# Interface swaps in a minibinder against a bacterial molybdenum cofactor biosynthesis protein

The target is a bacterial molybdenum cofactor biosynthesis protein, or possibly one domain of it. Its site spans strand, loop and helix surfaces, combining a hydrophobic patch with polar and charged side chains.

Target sequence: MNTLEIEWRHLEKDGSTCIRCTDTGQALNEVVAKLAEECRPHGWEIKYKETKLTEEDITESNMILFNGVPIESVIPEAKASESHCESCCEITGEPTTSCRTLEIKDQLYEGIPASIVREAICELAQCCK

Starting sequence of the 65-residue binder: QFHFLDEEVEREIYRLAEGLSEEEKRKLMKQLFKHAKHLKNKKQLIRFVKIFVIIFRRRRRRRKQ

Computed backbone of the complex, before any changes:
């Protein structure tokens, strides 16, 4: 049995997180719930954890790690980037806060959609035939 | 950098990486340095390396199709 530990690192302050993090968190909850049962017969156990970050670690906010490997290393032609994040500014109190984005070819994703999270898990665990 | 490295861990990493090309080994080392702060113990390090071995094998299969 192999273990795929999915870690989502996100900024949280006083119970609040930014819009792109909220979207990513919803996508993760959906995909993990569906794939946990699908991957077990293929010899993969999926575990999921959140790591709540403070403002000091804002540059790591919205990271998804697969046994420590970031999603942009798993998905072909993906890279990490940054863009202005208004909802992050509300949390940090800084008017010019940028947060992580995921760029795949010519597509830019501020909130990481469920389809991309699913693709990453399928690439690693071979459970999505 | 990794205080938990010993001969057993190094041997396991070498074994896992044995089938990788020199270019793939170089890419793996670059990723290890880039993401070292997220790896706190030998179990996490071994799991990290195993993920990259999977990634490289999947990419090889795509090129051959």
């Amino acid at each position: 049995m192999n273990t795929l530990e999915i870690e989502w690192r996100h900024l949280e302050k006083d119970g609040s997180t930014c819009i792109r993090c909220t979207d990513t968190g919803q996508a993760l909850n959906e995909v993990v719930a569906k794939l946990a049962e699908e991957c077990r017969p293929h010899g993969w156990e999926i575990k999921y954890k959140e790591t709540k970050l403070t403002e000091e670690d804002i540059t790591e906010s919205n990271m998804i790690l697969f046994n420590g490997v970031p999603i942009e290393s798993v998905i072909p032609e993906a890279k990490a980037s940054e863009s202005h994040c208004e909802s992050c500014c509300e949390i940090t109190g800084e008017p010019t806060t940028s947060c992580r984005t995921l760029e795949i070819k010519d597509q830019l994703y501020e909130g990481i959609p469920a389809s991309i999270v699913r693709e990453a898990i399928c690439e690693l665990a071979q459970c999505c035939k | 950098q990794f205080h938990f490295l010993d001969e057993e861990v190094e041997r396991e990493i070498y074994r896992l990486a044995e089938g990788l090309s020199e270019e793939e080994k170089r890419k793996l080392m670059k990723q290890l340095f880039k993401h070292a702060k997220h790896l706190k113990n030998k179990k996490q390090l071994i799991r990290f390396v195993k993920i990259f071995v999977i990634i490289f094998r999947r990419r090889r299969r795509r090129r051959k199709q």

The structures and all effects on binding described here are computed predictions, not measurements.

In the starting design, binder helix 3 lays F48, I51, F52, I54 and I55 across a patch that includes target W44, V69, V74 and L124. Binder helix 2 reaches target E60, P70 and S73. Every swap is in the binder, and each mutant is built on and compared with the current lead, initially the starting design.

## Helix 3 and the target loop around V69

The Q31M/R47M/F48V mutant shows far poorer predicted binding. In the current lead, binder Q31 hydrogen-bonds to target S73, R47 lies against target T3 and N67, and F48 covers target G68 and V69. The mutant cannot be placed reliably on the target, so its contacts are unknown. Valine may leave the loop poorly covered, but the effects of the swaps cannot be separated.

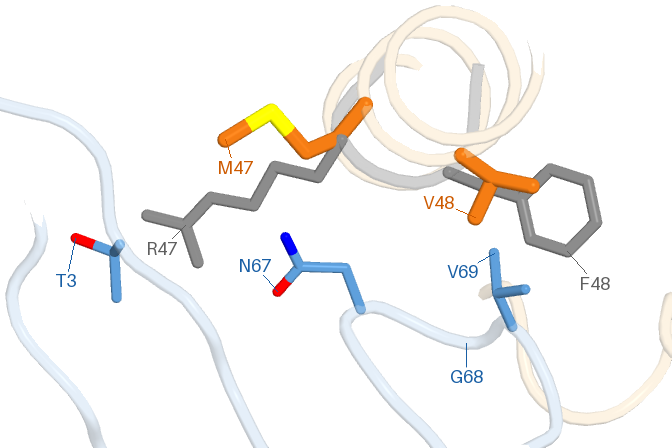
F48V and R47M beside target T3, N67, G68 and V69, with old side chains in gray, new ones in orange and target residues in blue. Here and below, any dashes link polar atoms that lie close in one sampled model; the text counts only contacts that most of the models share.

For F48Y/R58M, predicted binding is sharply down. Binder Y48 still covers target G68 and V69, while M58 stays against target E123 without arginine's hydrogen bond to its backbone. Elsewhere, binder R47 gains a hydrogen bond to target T3, Q31 loses its bond to target S73, and I55 leaves target L124. The cost could come from these losses or from placing a hydroxyl against a largely nonpolar surface.

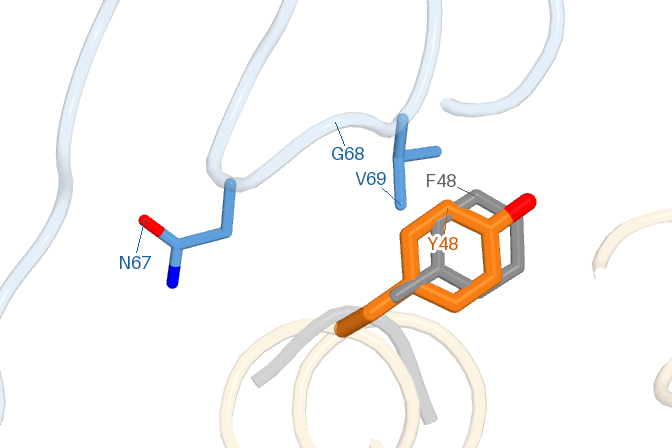
F48Y with target N67, G68 and V69.

With R47L/I51T, the binder is predicted to grip the target better, and this mutant becomes the current lead. Binder L47 keeps the contact with target N67 but gives up target T3. Threonine, branched like isoleucine, preserves the packing against target V69 and L124 and adds a hydrogen bond to target N67. That bond plausibly helps offset the loss of the bond from binder Q31 to target S73 and a new approach of binder K43 to the like-charged target K47.

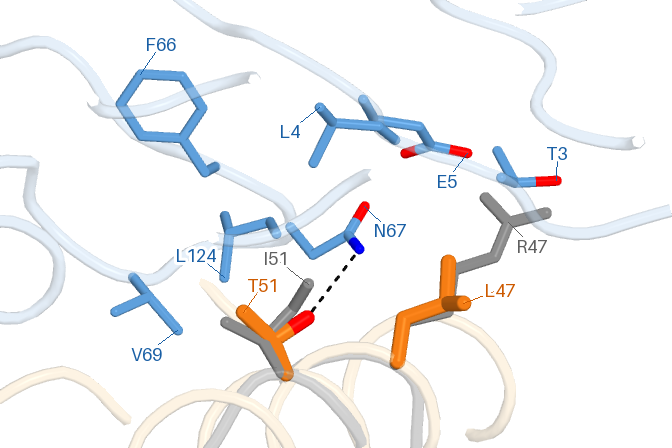
I51T and R47L with target T3, L4, E5, F66, N67, V69 and L124.

With H35I/K43V/I54V, the modelled binder appears to bind much less tightly. Binder H35 rests on target P70, whereas I35 only grazes target G68. The shorter V54 keeps target L124 but no longer reaches target W44. Binder V43 removes the repulsion with target K47, and R58 gains a salt bridge to target E123 while leaving target Q126. The lost packing seems to outweigh the better charge pairing.

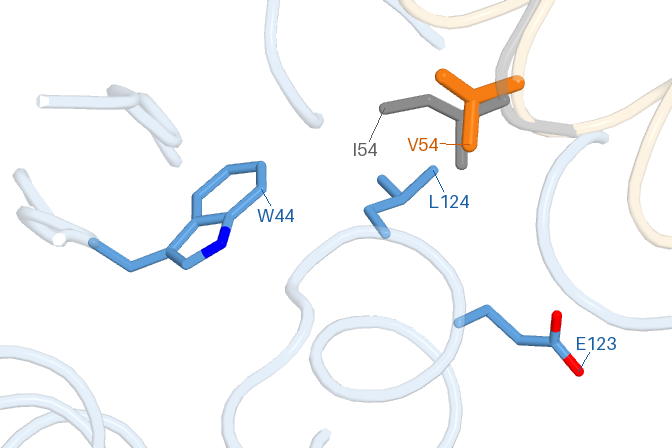
I54V with target W44, E123 and L124.

## Helix 2 and the charged edges of the site

According to the model, Q31T/H38Q/R62L likely diminishes binding. Binder T31 trades a marginal contact with target S73 for packing against target P70. Binder Q38 retains histidine's contact with target R9, reaches target L65 and hydrogen-bonds to target E60. On helix 3, however, L62 loses both arginine's salt bridge to target E123 and its contact with target P76, which may cost more than helix 2 gains.

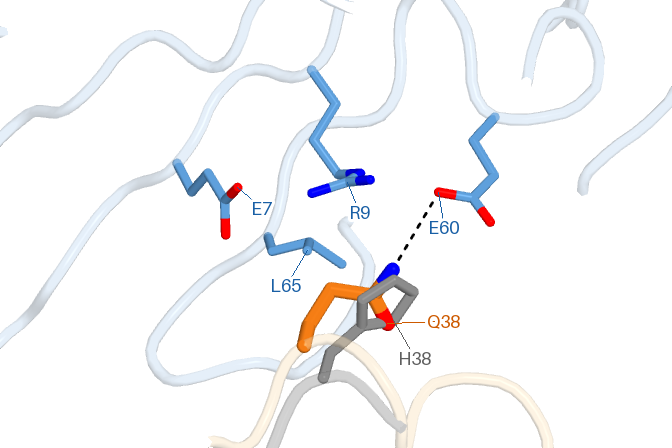
H38Q with target E7, R9, E60 and L65.

Carrying H38Y/K43R/R61A, the binder forms a predicted interaction stronger than that of the current lead, and all three swaps are carried forward. Where binder H38 meets only target R9, Y38 spreads across target R9, E60, M63 and L65 and hydrogen-bonds to that glutamate. Binder R43 adds a salt bridge to target E5, though it remains near target K47, and position 61 has no lasting contact before or after. Tyrosine's ring and hydroxyl seem well suited to this mixed surface, but its contribution is not isolated.

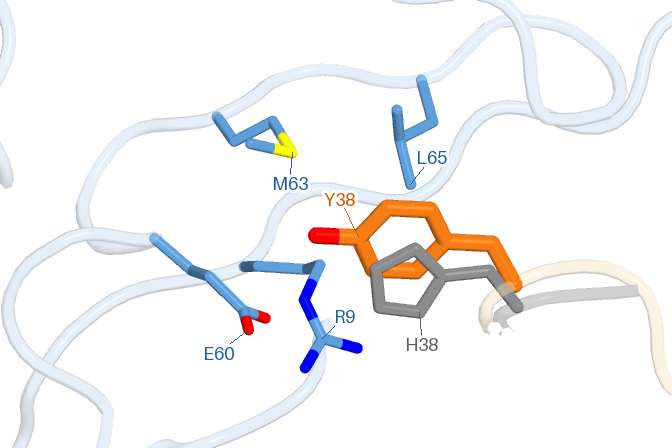
H38Y with target R9, E60, M63 and L65.

The K37E/R59N mutant shows poorer computed binding. The salt bridge from binder K37 to target E60 gives way to a pair of neighboring negative charges. The short N59 also loses the hydrogen bond that arginine makes to the backbone of target S73. Charge repulsion is a plausible cause, although both changes occur together.

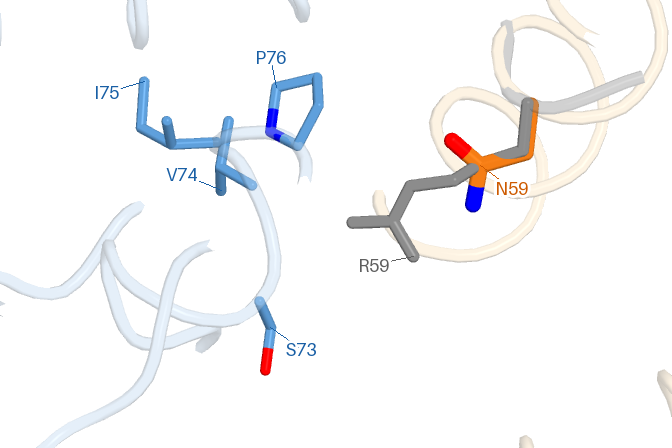
R59N with target S73, V74, I75 and P76.

For L47T/R58G/R62M, the prediction is that binding goes down. Binder T47 touches target N67 as leucine does. Glycine at 58 loses the backbone hydrogen bond and most of the contact with target E123, and M62 keeps target P76 but cannot form the salt bridge. A looser hold on target E123 probably contributes, and glycine may also destabilize the helix.

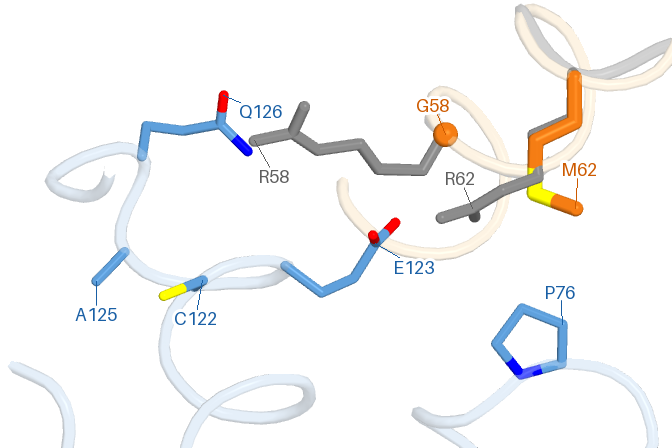
R58G and R62M with target P76, C122, E123, A125 and Q126.

With R43E/R59K/K64N, the binder is expected to grip the target about the same, and the current lead stays. Binder E43 loses both the salt bridge to target E5 and the repulsion with target K47, which may cancel out. Binder K59 drops the bond to the backbone of target S73, position 64 remains out of contact, and L47 picks up target T3. Neither binder R43 nor R59 therefore seems essential.

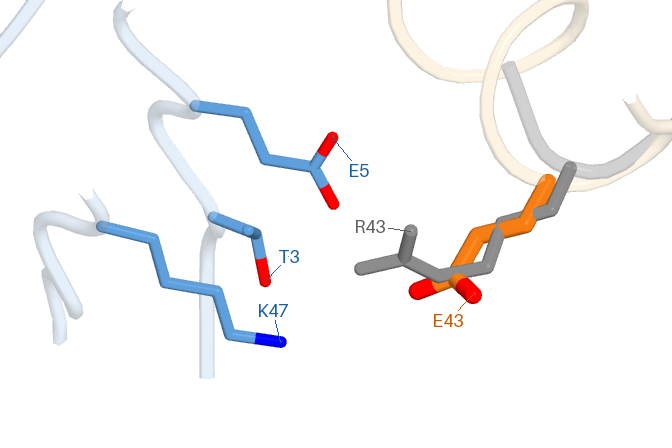
R43E with target T3, E5 and K47.

## The hydrophobic face of helix 3

With R43L/L47F/F48Q, the binder appears in the model to bind far less tightly. Binder L43 gives up the salt bridge to target E5, while F47 stays against target N67. Glutamine at 48 replaces the ring's packing over target G68 and V69 with a hydrogen bond to that glycine's backbone. Binder Y38 also loses its bond to target E60, and F52 leaves target S73. The new polar contact seems a poor substitute for aromatic coverage.

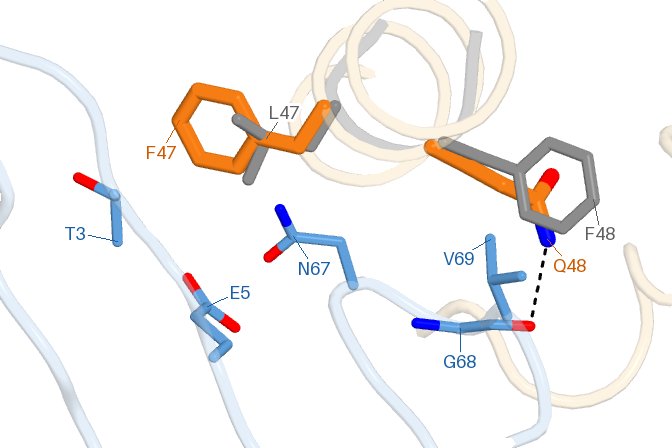
F48Q and L47F with target T3, E5, N67, G68 and V69.

The model indicates that Y38F/F48P/F52Y likely diminishes binding by a wide margin. Lacking the hydroxyl, binder F38 touches target E60 without a hydrogen bond, and it loses target R9, M63 and L65. Proline at 48 keeps target G68 but not V69, and may distort helix 3. Binder Y52 retains phenylalanine's contacts, but H35 leaves target P70 and R43 leaves target E5, suggesting a broad disturbance.

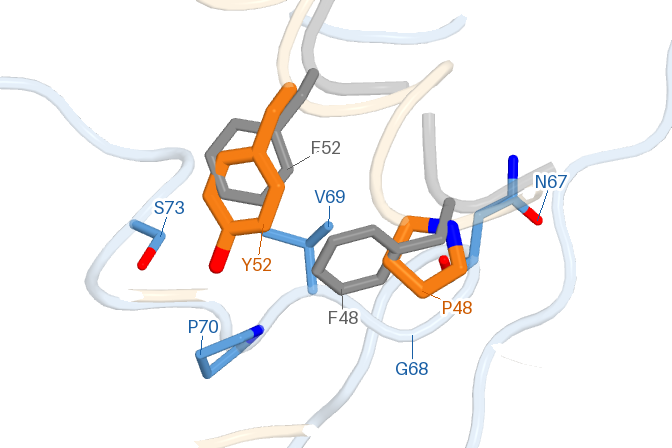
F52Y and F48P with target N67, G68, V69, P70 and S73.

Carrying I55A/R62S, the binder forms a computed interaction far weaker than that of the current lead. Binder I55 sits against target V74 and L124, which alanine only brushes, and S62 loses target P76 and the salt bridge to target E123. Binder F52 and I54 also withdraw from target S73 and W44, respectively. The small side chains probably leave the hydrophobic patch underfilled and the helix end less firmly held.

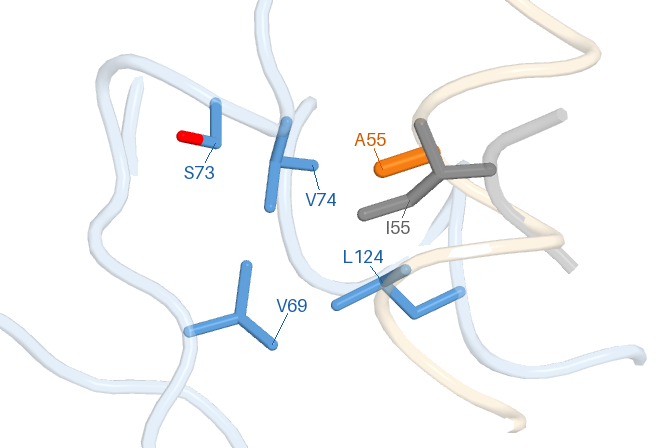
I55A with target V69, S73, V74 and L124.

The R43K/L47Y/I55Y mutant shows much poorer predicted binding. In the current lead, binder R43 pairs with target E5, L47 meets target N67, and I55 fits against target V74 and L124. No dependable bound arrangement emerges for the mutant, so new contacts cannot explain the result. Tyrosine may be too bulky or polar at 55, although the other swaps could share the cost.

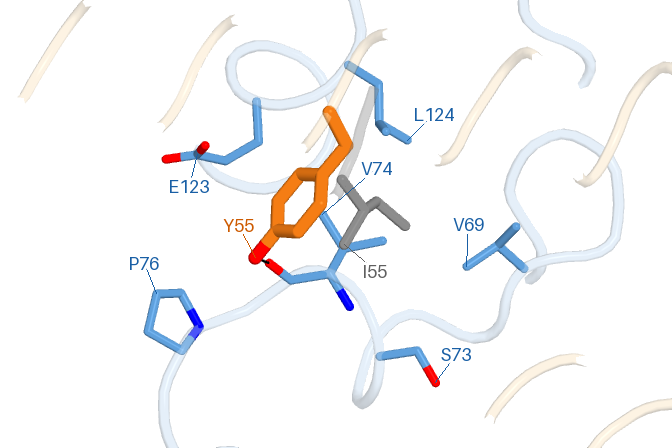
I55Y with target V69, S73, V74, P76, E123 and L124.

For L32M/F52M, predicted binding is up, and this mutant becomes the current lead. Binder M52 keeps phenylalanine's contact with target V69 but not with target S73, and position 32 has no persistent target contact in either form. The contacts do not explain the gain. Flexible methionine might fit the surface more easily or adjust the binder's internal packing.

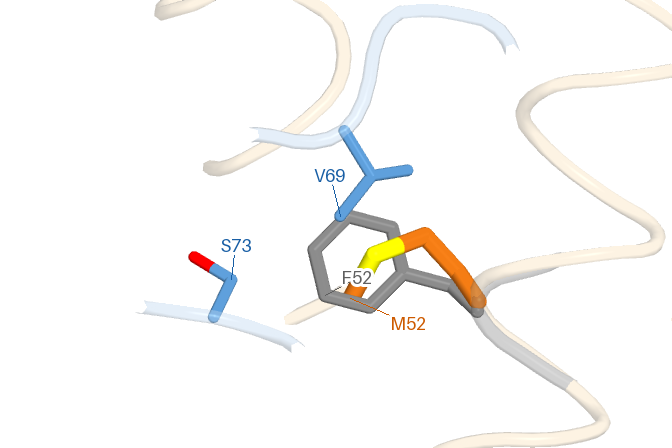
F52M with target V69 and S73.

## Contacts around target S73 and E60

With H3P/Q31E/F56L, the binder is predicted to grip the target about as well as the current lead, and the swaps are not kept. Binder E31 turns a glancing contact with target S73 into a hydrogen bond, while positions 3 and 56 stay off the interface. The new bond may do little more than replace bonds to water.

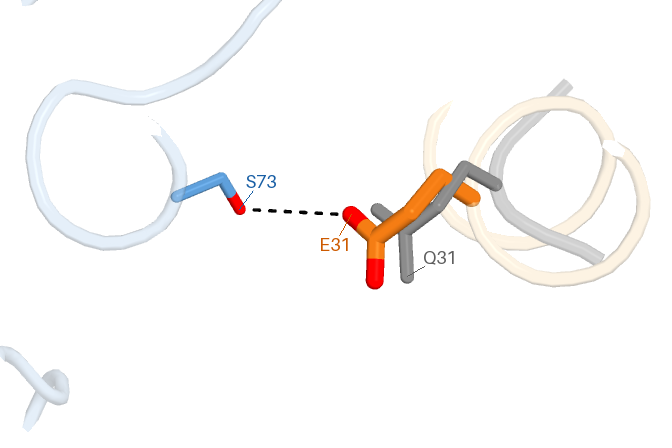
Q31E with target S73.

With Y38W/F48L/R59A, the modelled binder appears to bind much less tightly. Binder W38 keeps target R9, M63 and the hydrogen bond to target E60, but loses target L65. Binder L48 still meets target G68 and V69, A59 loses the backbone bond to target S73, and L47 gains target E5. Because the mutant containing R59K loses the same bond without evident cost, a poorer fit at 38 or 48 is the likelier cause.

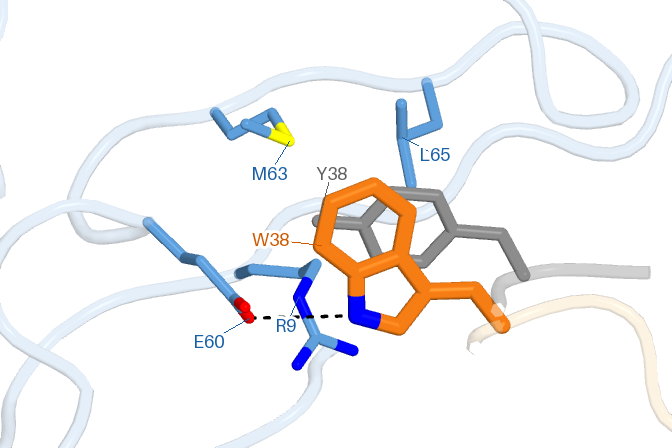
Y38W with target R9, E60, M63 and L65.

By the model's account, L5M/Q31E likely has little or no effect on binding, and the current lead is retained. Binder position 5 lies in a loop and does not engage the target as either residue. Here E31, like glutamine, only skims target S73, so its hydrogen bond is not a consistent feature.

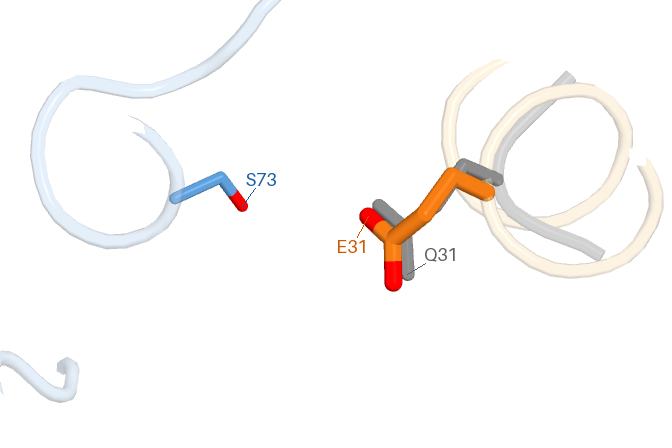
Q31E beside target S73.

## The interface as a whole

The best design overall carries L32M/H38Y/K43R/R47L/I51T/F52M/R61A. Its predicted binding is far better than that of the starting design, and its interface is modelled with confidence.

Final sequence: QFHFLDEEVEREIYRLAEGLSEEEKRKLMKQMFKHAKYLKNKRQLILFVKTMVIIFRRRRARRKQ

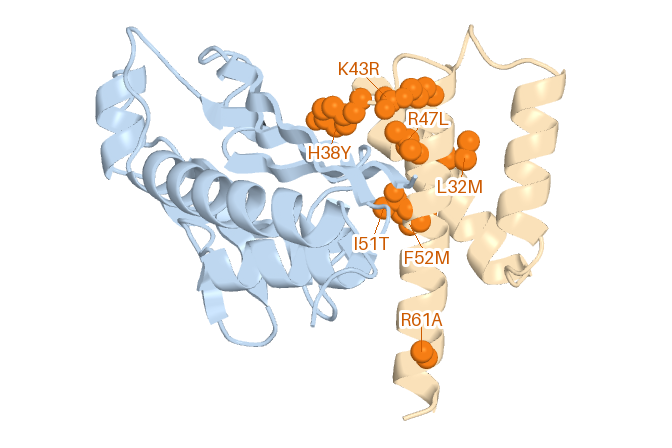
The whole final complex, with the target in pale blue, the binder in pale orange and side chains that differ from the start as orange spheres.

The predictions favor a well-filled hydrophobic face on binder helix 3: phenylalanine at 48 over target G68 and V69, methionine at 52 against target V69, and isoleucines at 54 and 55 across target W44, V74 and L124. Beside target N67, they favor leucine at 47 together with a small hydrogen-bonding threonine at 51. On helix 2, they favor histidine at 35 against target P70 and tyrosine at 38, which both packs broadly and bonds to target E60. Positive side chains suit the acidic edges, with binder K37 facing target E60 and binder R58 and R62 facing target E123. Binder positions 31, 43 and 59 seem more tolerant.

These preferences are inferred from combined swaps. Within that limit, the predictions argue against replacing binder F48, since every mutant that does so fares far worse. They also disfavor shrinking binder I54 or I55, placing a bulky aromatic at 55, setting a negative charge beside target E60, and removing the arginines that hold target E123.